# Mutating a minibinder against a sterol-binding protein

The target was a sterol-binding protein from Bacillota.

Target sequence: MPDLNRIFAELHQKLEAAPDRWKETEISCQFDLSGEGGGTYHLVLAGGRADVGPGAPDAPKVTLSMAADAFERMLGGQLNPTAAFMSGQLKIQGDMGMAMKLQGLLQ

Starting binder sequence: MSEEEKISREDAKKFYRILLDVLEKNPGKDKDKLVEEIEKKYEEFGGKGAKNIRYLVELVIEEIKSPDYEEQVESVKKALREEINQ

A model of the two together, with the target as the first chain:
């Protein structure tokens, strides 16, 4: 069972450790992660600040939907994001260019 | 102002075969050349492109640029083969 609170806390710390990679980037993303250990999470980059945690953002520009265990595998390098997208394991609604920028930041 | 974003499963498979062929023939020696070839093939296919095909191309290009491309490309090729054979 994935520990999403820890996963998103680690993502937040990764972003804070390297602000030059994203400080001029604006992202408003909702993660809808289903299944056991799942939940709704947000990642918002605005004004040089990163806000990452449980709960939906106010008006997400992009929503990523997938099973929580698949999300964990994707971040761990065991599930390729392109493969997940082609198979329908990853659904993207809204600003797909923003999803691309986010993918680059999370790797 | 009607958009034709419908692409048949068979037309999508045609592009998957094209992309697979490009990736197999260019095993990562020259990433800029590989990106160039993919963009060329997408443009030649482009009148049949759905939104999801354009997004697929952009995902693959970003993975080519990444430092772990050689790991990632094998997963992409595997996924393409699976989608072609369904």
């Amino acid at each position: 069972m994935p520990d999403l609170n820890r996963i998103f806390a680690e993502l937040h710390q990764k972003l804070e450790a390297a602000p030059d990679r994203w400080k001029e980037t604006e992202i408003s993303c909702q993660f809808d992660l289903s299944g056991e250990g799942g939940g709704t999470y947000h990642l918002v980059l605005a004004g040089g600040r990163a806000d990452v945690g449980p709960g939906a953002p106010d008006a997400p520009k992009v929503t990523l939907s997938m099973a929580a265990d698949a999300f964990e595998r994707m971040l761990g390098g065991q599930l390729n994001p392109t493969a997940a997208f082609m198979s329908g394991q990853l659904k993207i609604q809204g600003d797909m260019g923003m999803a691309m920028k986010l993918q680059g930041l999370l790797q | 102002m009607s958009e034709e974003e419908k692409i048949s499963r068979e037309d999508a498979k045609k592009f998957y075969r094209i992309l697979l062929d490009v990736l197999e023939k260019n095993p990562g020696k020259d990433k800029d050349k590989l990106v160039e070839e993919i963009e060329k093939k997408y443009e030649e296919f482009g009148g049949k492109g759905a939104k999801n095909i354009r997004y697929l191309v952009e995902l693959v290009i970003e993975e080519i640029k990444s430092p772990d491309y050689e790991e990632q490309v094998e997963s992409v090729k595997k996924a393409l083969r699976e989608e072609i054979n369904q």

All structures, and all judgments of whether a mutation strengthened, weakened or maintained binding, were computed rather than measured.

## Val60Ile + Ala79Tyr

In the starting binder, the first reference, Val60 on helix 3 grazed target Thr82, and Ala79 on helix 4 rested against target Ala83. The variant ranked far lower and had no reliable binding pose. Tyrosine may have been too bulky where two alanines had met, although neither mutation was tested alone.

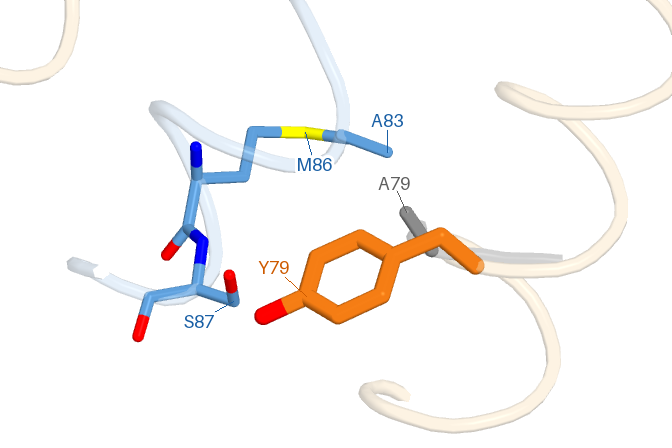
Ala79Tyr, with the old side chain gray, the new one orange, and target Ala83, Met86 and Ser87 blue. These views use one predicted model apiece and draw its polar contacts as dashes; only those that persist from model to model count as bonds in the text.

## Gln72His + Glu83Asp

On binder helix 4, Gln72 hydrogen-bonded to target Asn80, while Glu83 lay against target Met86. This pair underperformed badly in silico, leaving its placement uncertain. Both replacements may have lacked the reach to keep those contacts.

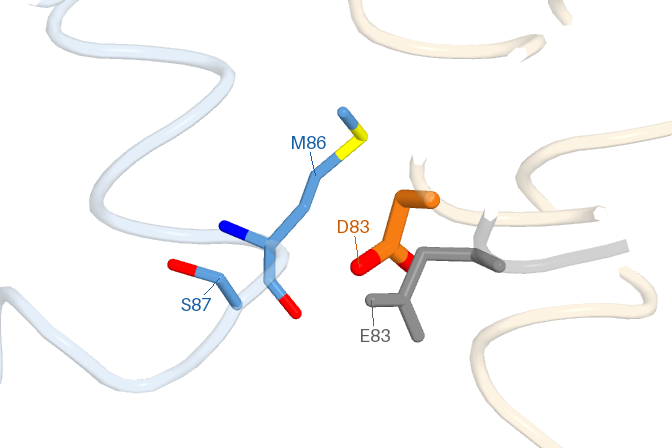
Glu83Asp beside target Met86 and Ser87.

## Tyr55His + Leu80Met

Binder Tyr55, on helix 3, covered target Phe85, Ile92 and Met96; binder Leu80, on helix 4, touched target Met86. The variant was a poorer predicted binder, without a dependable pose. The smaller, more polar histidine perhaps suited that hydrophobic patch less well.

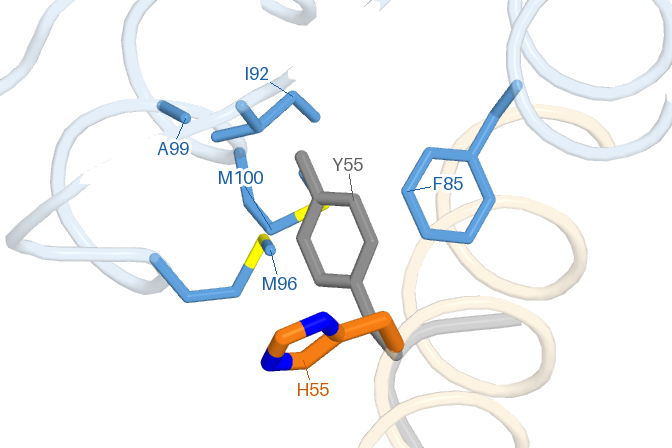
Tyr55His among target Phe85, Ile92 and Met96.

## Val76Pro

Binder Val76 leaned on target Thr82. The mutation was predicted to be harmful. No trustworthy complex emerged, but proline lacks the backbone hydrogen-bond donor that helices rely on and probably distorted helix 4.

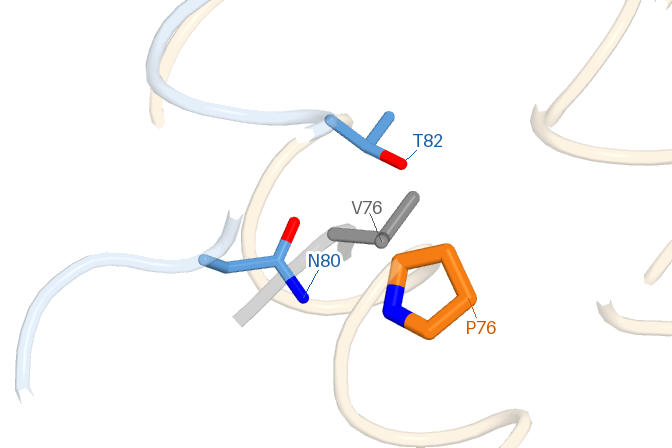
Val76Pro near target Asn80 and Thr82.

## Glu63Arg + Ser75Glu

Glu63 on binder helix 3 hydrogen-bonded to target Asn80 and Thr82, and Ser75 on helix 4 touched the same asparagine. The variant ranked lower, with its interface unresolved. Replacing a hydrogen-bond acceptor with a long, positive donor plausibly disrupted this polar site.

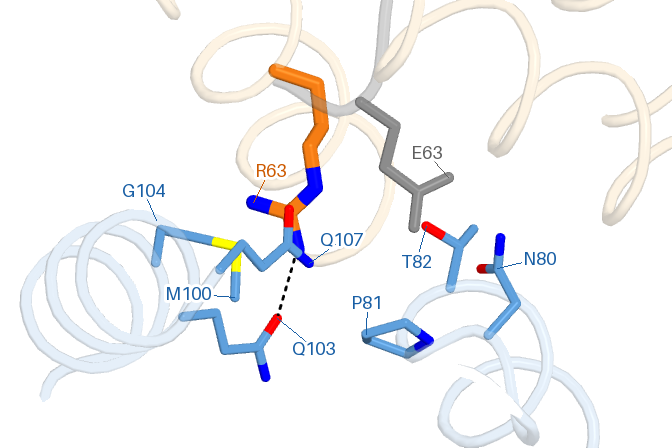
Glu63Arg with target Asn80, Pro81 and Thr82.

## Lys51Tyr + Tyr55Phe

On binder helix 3, Lys51 had no consistent target contact, while Tyr55 met target Phe85, Ile92 and Met96. The pair was predicted to be harmless but offered no gain and was not kept. Tyr51 reached target Met96, and Phe55 added target Ala99 and Met100 to the old ring's partners. Extra contacts thus did not guarantee a higher rank.

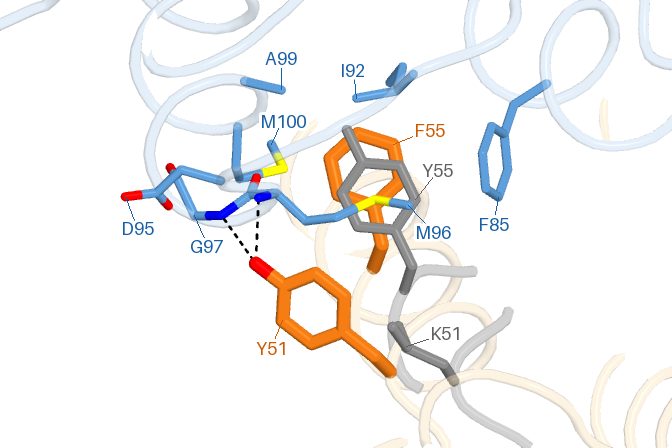
Lys51Tyr + Tyr55Phe with target Phe85, Ile92, Met96, Ala99 and Met100.

## Leu59Phe + Glu83Val

Leu59 on binder helix 3 nestled against target Phe85 and Met100, and binder Glu83 against target Met86. These mutations were expected to reduce affinity. The pose was uncertain; a rigid ring may have crowded leucine's space, or valine may have weakened helix 4.

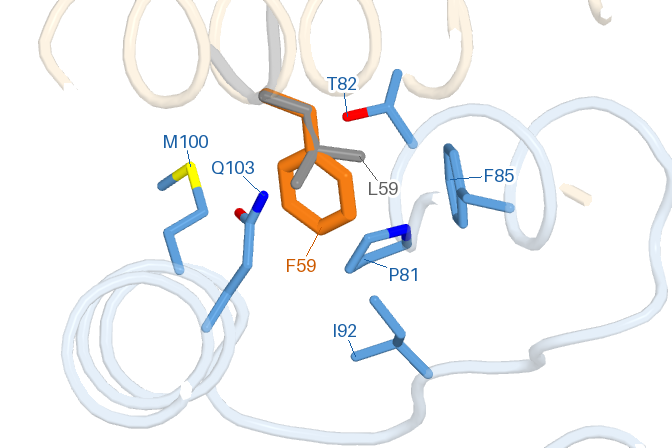
Leu59Phe among target Pro81, Thr82, Phe85 and Met100.

## Tyr55Phe + Glu58Asp

Binder Tyr55 sat on target Phe85, Ile92 and Met96, and Glu58, a helical turn away, touched target Met100. The variant outperformed the reference in silico and replaced it. Phe55 again gained target Ala99 and Met100, while Asp58 kept the Met100 contact. Losing the hydroxyl may suit this nonpolar patch, but the earlier tie suggests that either Asp58 contributed here or Tyr51 had cancelled a benefit.

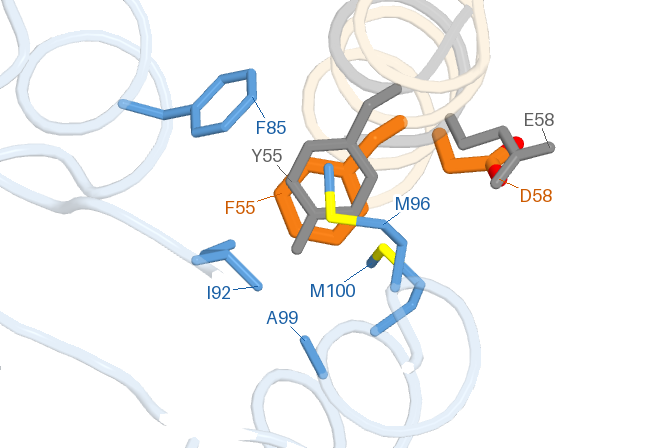
Tyr55Phe + Glu58Asp with target Phe85, Ile92, Met96, Ala99 and Met100.

## Leu56Phe + Leu80Asn

Binder Leu56 and Leu80 met target Met86 from helices 3 and 4. Changing both gave a much poorer predicted binder that could not be placed reliably. Added bulk on one side and polarity on the other likely spoiled the methionine's hydrophobic seat.

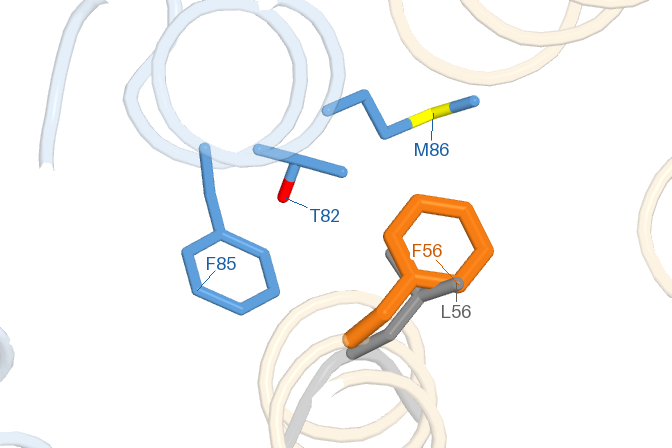
Leu56Phe beside target Thr82, Phe85 and Met86.

## Asn52Gln + Leu80Gln

Asn52 on binder helix 3 contacted target Phe85, and binder Leu80 contacted target Met86. The variant ranked far lower and yielded no credible pose. A polar amide facing methionine was again a plausible cause.

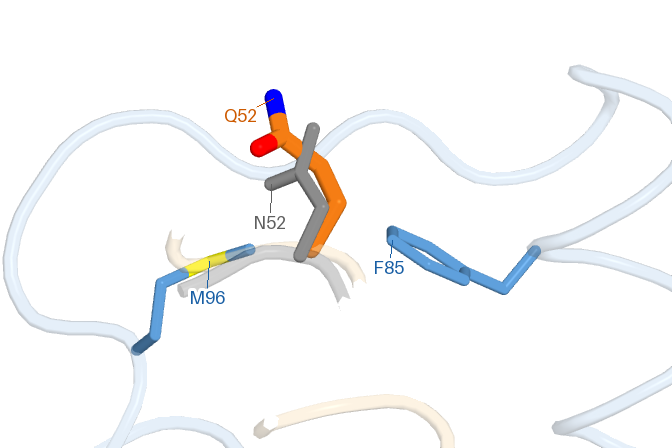
Asn52Gln near target Phe85 and Met96.

## Gln72Tyr

Binder Gln72 formed a hydrogen bond with target Asn80. Its replacement underperformed in silico. Tyr72 made no persistent target contact, so the lost bond probably explained the decline.

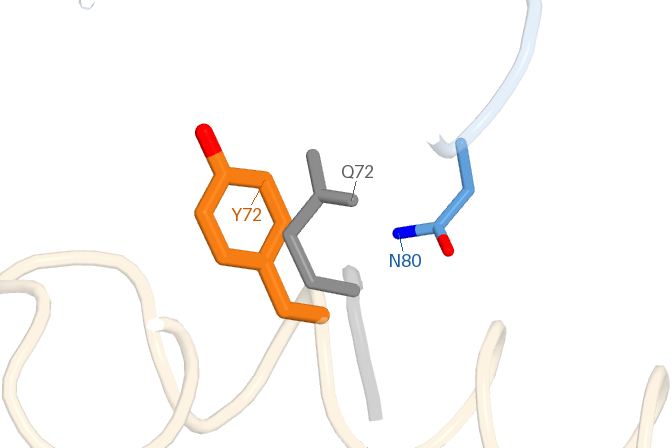
Gln72Tyr with target Asn80.

## Phe55Val + Glu63Thr

Binder Phe55 spanned the target's hydrophobic patch, and binder Glu63 bonded to target Asn80 and Thr82. The pair was predicted to be harmful. Val55 retained only target Phe85 and Met96, and Thr63 only the Asn80 bond. Binder Glu62 and Ser75 also lost touch with target Met100 and Asn80, respectively. New hydrogen bonds, from the binder's Leu59 backbone to target Thr82 and from binder Gln72 to the target's Gly77 backbone, apparently could not compensate.

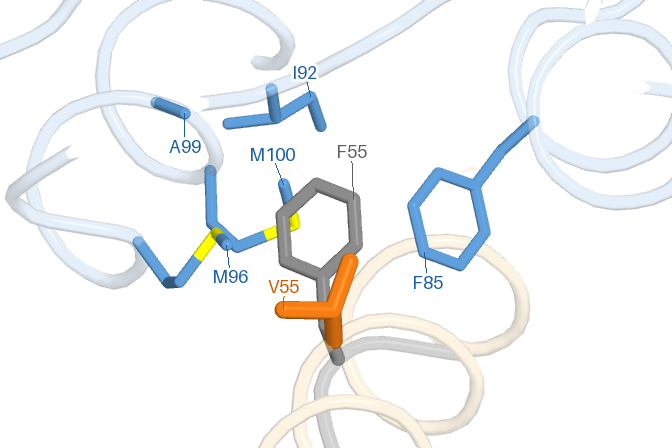
Phe55Val among target Phe85, Ile92, Met96, Ala99 and Met100.

## Leu80Met + Glu83Ala

Binder Leu80 and Glu83 both bordered target Met86. Their replacement was expected to reduce affinity sharply, and the binding mode was unclear. Flexible methionine and short alanine may have supported Met86 poorly despite being nonpolar.

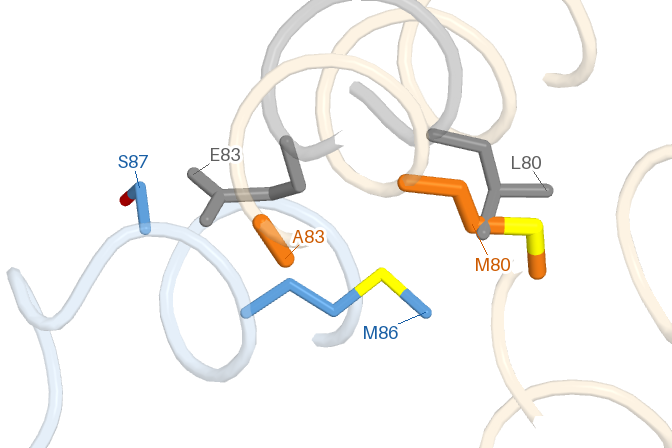
Leu80Met + Glu83Ala beside target Met86 and Ser87.

## Asn52Gln + Glu63Asp

Binder Asn52 lay against target Phe85, while binder Glu63 hydrogen-bonded to target Asn80 and Thr82. This variant ranked far higher and became the reference. Gln52 only brushed target Phe85 and Met96, and Asp63 kept both bonding partners. A shorter acid may hold those bonds at less cost in flexibility, but the contacts did not explain so large a gain, and neither mutation was isolated.

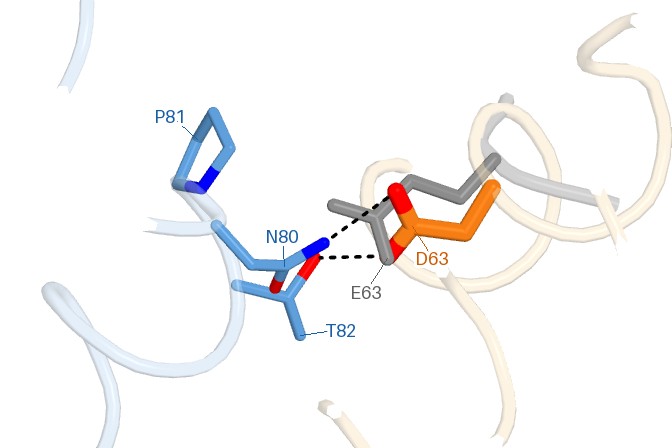
Glu63Asp with target Asn80, Pro81 and Thr82.

## Ile7Leu

Ile7, in a binder loop, had no lasting contact with the target. The variant ranked about level and was set aside. Leu7 also stayed off the interface, presumably leaving it unaffected.

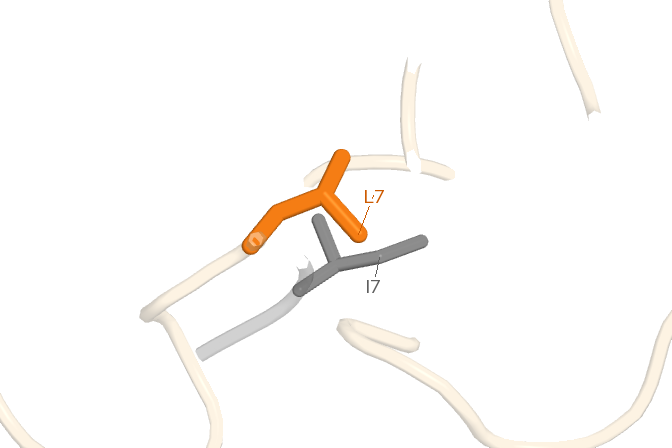
Ile7Leu, with no target residue close enough to draw.

## Phe55Trp + Asp63Arg

Binder Phe55 covered the hydrophobic patch around target Met96, and binder Asp63 bonded to target Asn80 and Thr82. The variant underperformed severely in silico, with no convincing pose. Tryptophan may have been oversized, and arginine again removed the acid from the polar site.

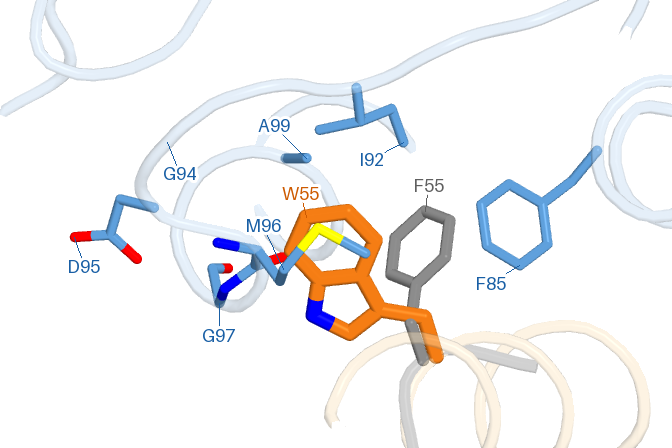
Phe55Trp, overlaid on the earlier design's pose, with target Phe85, Ile92 and Met96.

## Lys51Arg + Ala79Leu

Binder Lys51 skimmed target Met96, and binder Ala79 faced target Ala83. The result was a far poorer predicted binder. Arg51 settled against Met96, Leu79 added target Met86, and binder Leu59 gained target Pro81, but binder Ser75 lost target Asn80. These contacts offered no clear explanation, though leucine, like tyrosine before it, may have been too large at position 79.

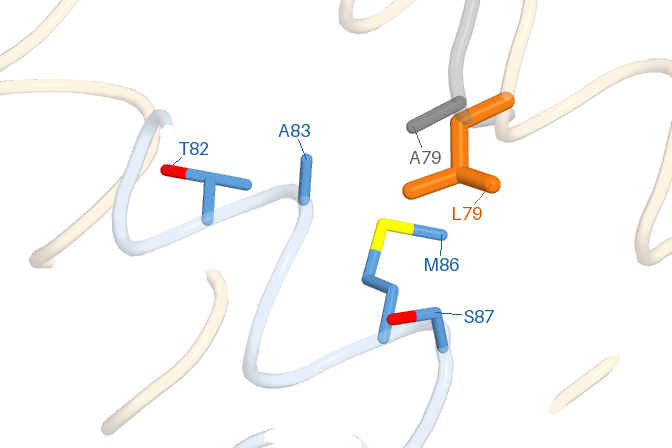
Ala79Leu among target Thr82, Ala83, Met86 and Ser87.

## Glu3Lys + Arg9Ala

Neither Glu3, in a binder loop, nor Arg9, on helix 1, engaged the target consistently. The mutations were predicted to be neutral and were not retained. The new residues were likewise unengaged, suggesting that these charges mattered little.

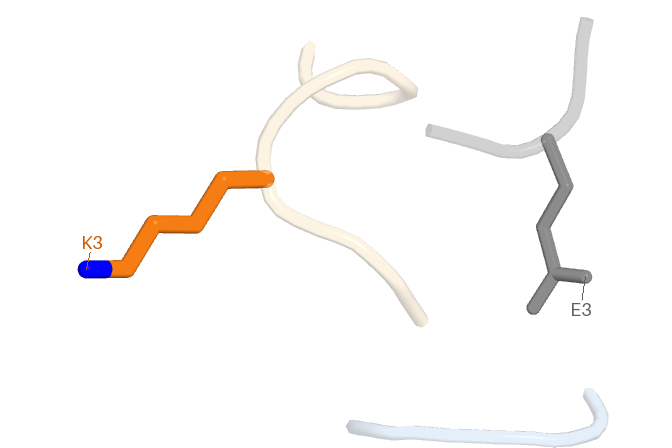
Glu3Lys, with the old binder overlaid on the new pose and no target residue nearby.

## Ser75Ile

Ser75 on binder helix 4 touched target Asn80. This mutation was expected to enhance affinity and was kept. Ile75 maintained that contact, and binder Leu59 gained target Pro81. The larger side chain probably fitted more snugly against the target's loop.

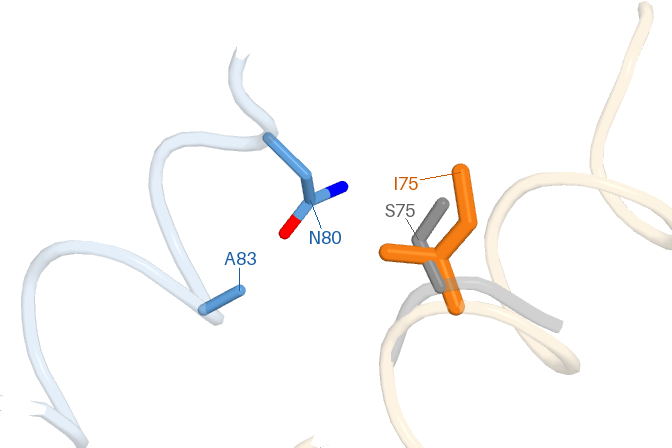
Ser75Ile beside target Asn80 and Ala83.

## Asn52Gln + Tyr55Phe + Glu58Asp + Glu63Asp + Ser75Ile

The best design carried these five mutations, ranked far above the start and had a confidently modelled interface.

Final binder sequence: MSEEEKISREDAKKFYRILLDVLEKNPGKDKDKLVEEIEKKYEEFGGKGAKQIRFLVDLVIEDIKSPDYEEQVEIVKKALREEINQ

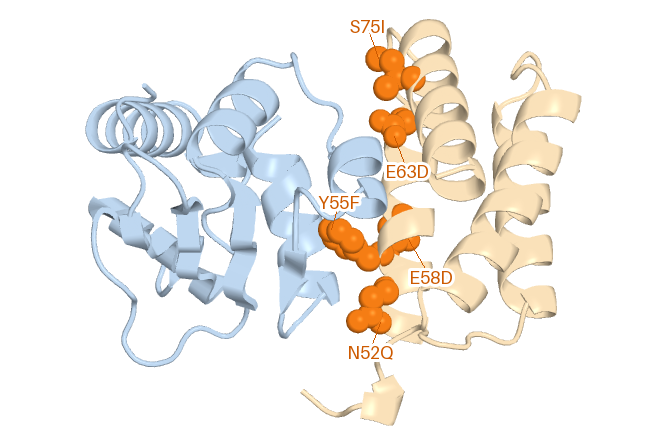
The final complex, with the target pale blue, the binder pale orange and the mutated side chains as orange spheres.

## What the predictions favored

Binder helices 3 and 4 carried the interface. The predictions favored phenylalanine at 55 over target Phe85, Ile92, Met96, Ala99 and Met100, with Leu59 alongside and Gln52 and Asp58 at the edge. They also favored leucines at 56 and 80, with Glu83, around target Met86. Near target Asn80 and Thr82, the preferred binder residues were Asp63 and Gln72 for hydrogen bonding, and Ile75 and Val76 for packing.

The binder changes to avoid were proline at 76 and tyrosine at 72. Paired mutations argued, less conclusively, against bulk at 79, aromatic rings at 56 or 59, arginine or threonine at 63, amides or methionine at 80, shorter residues at 83, and histidine, valine or tryptophan at 55.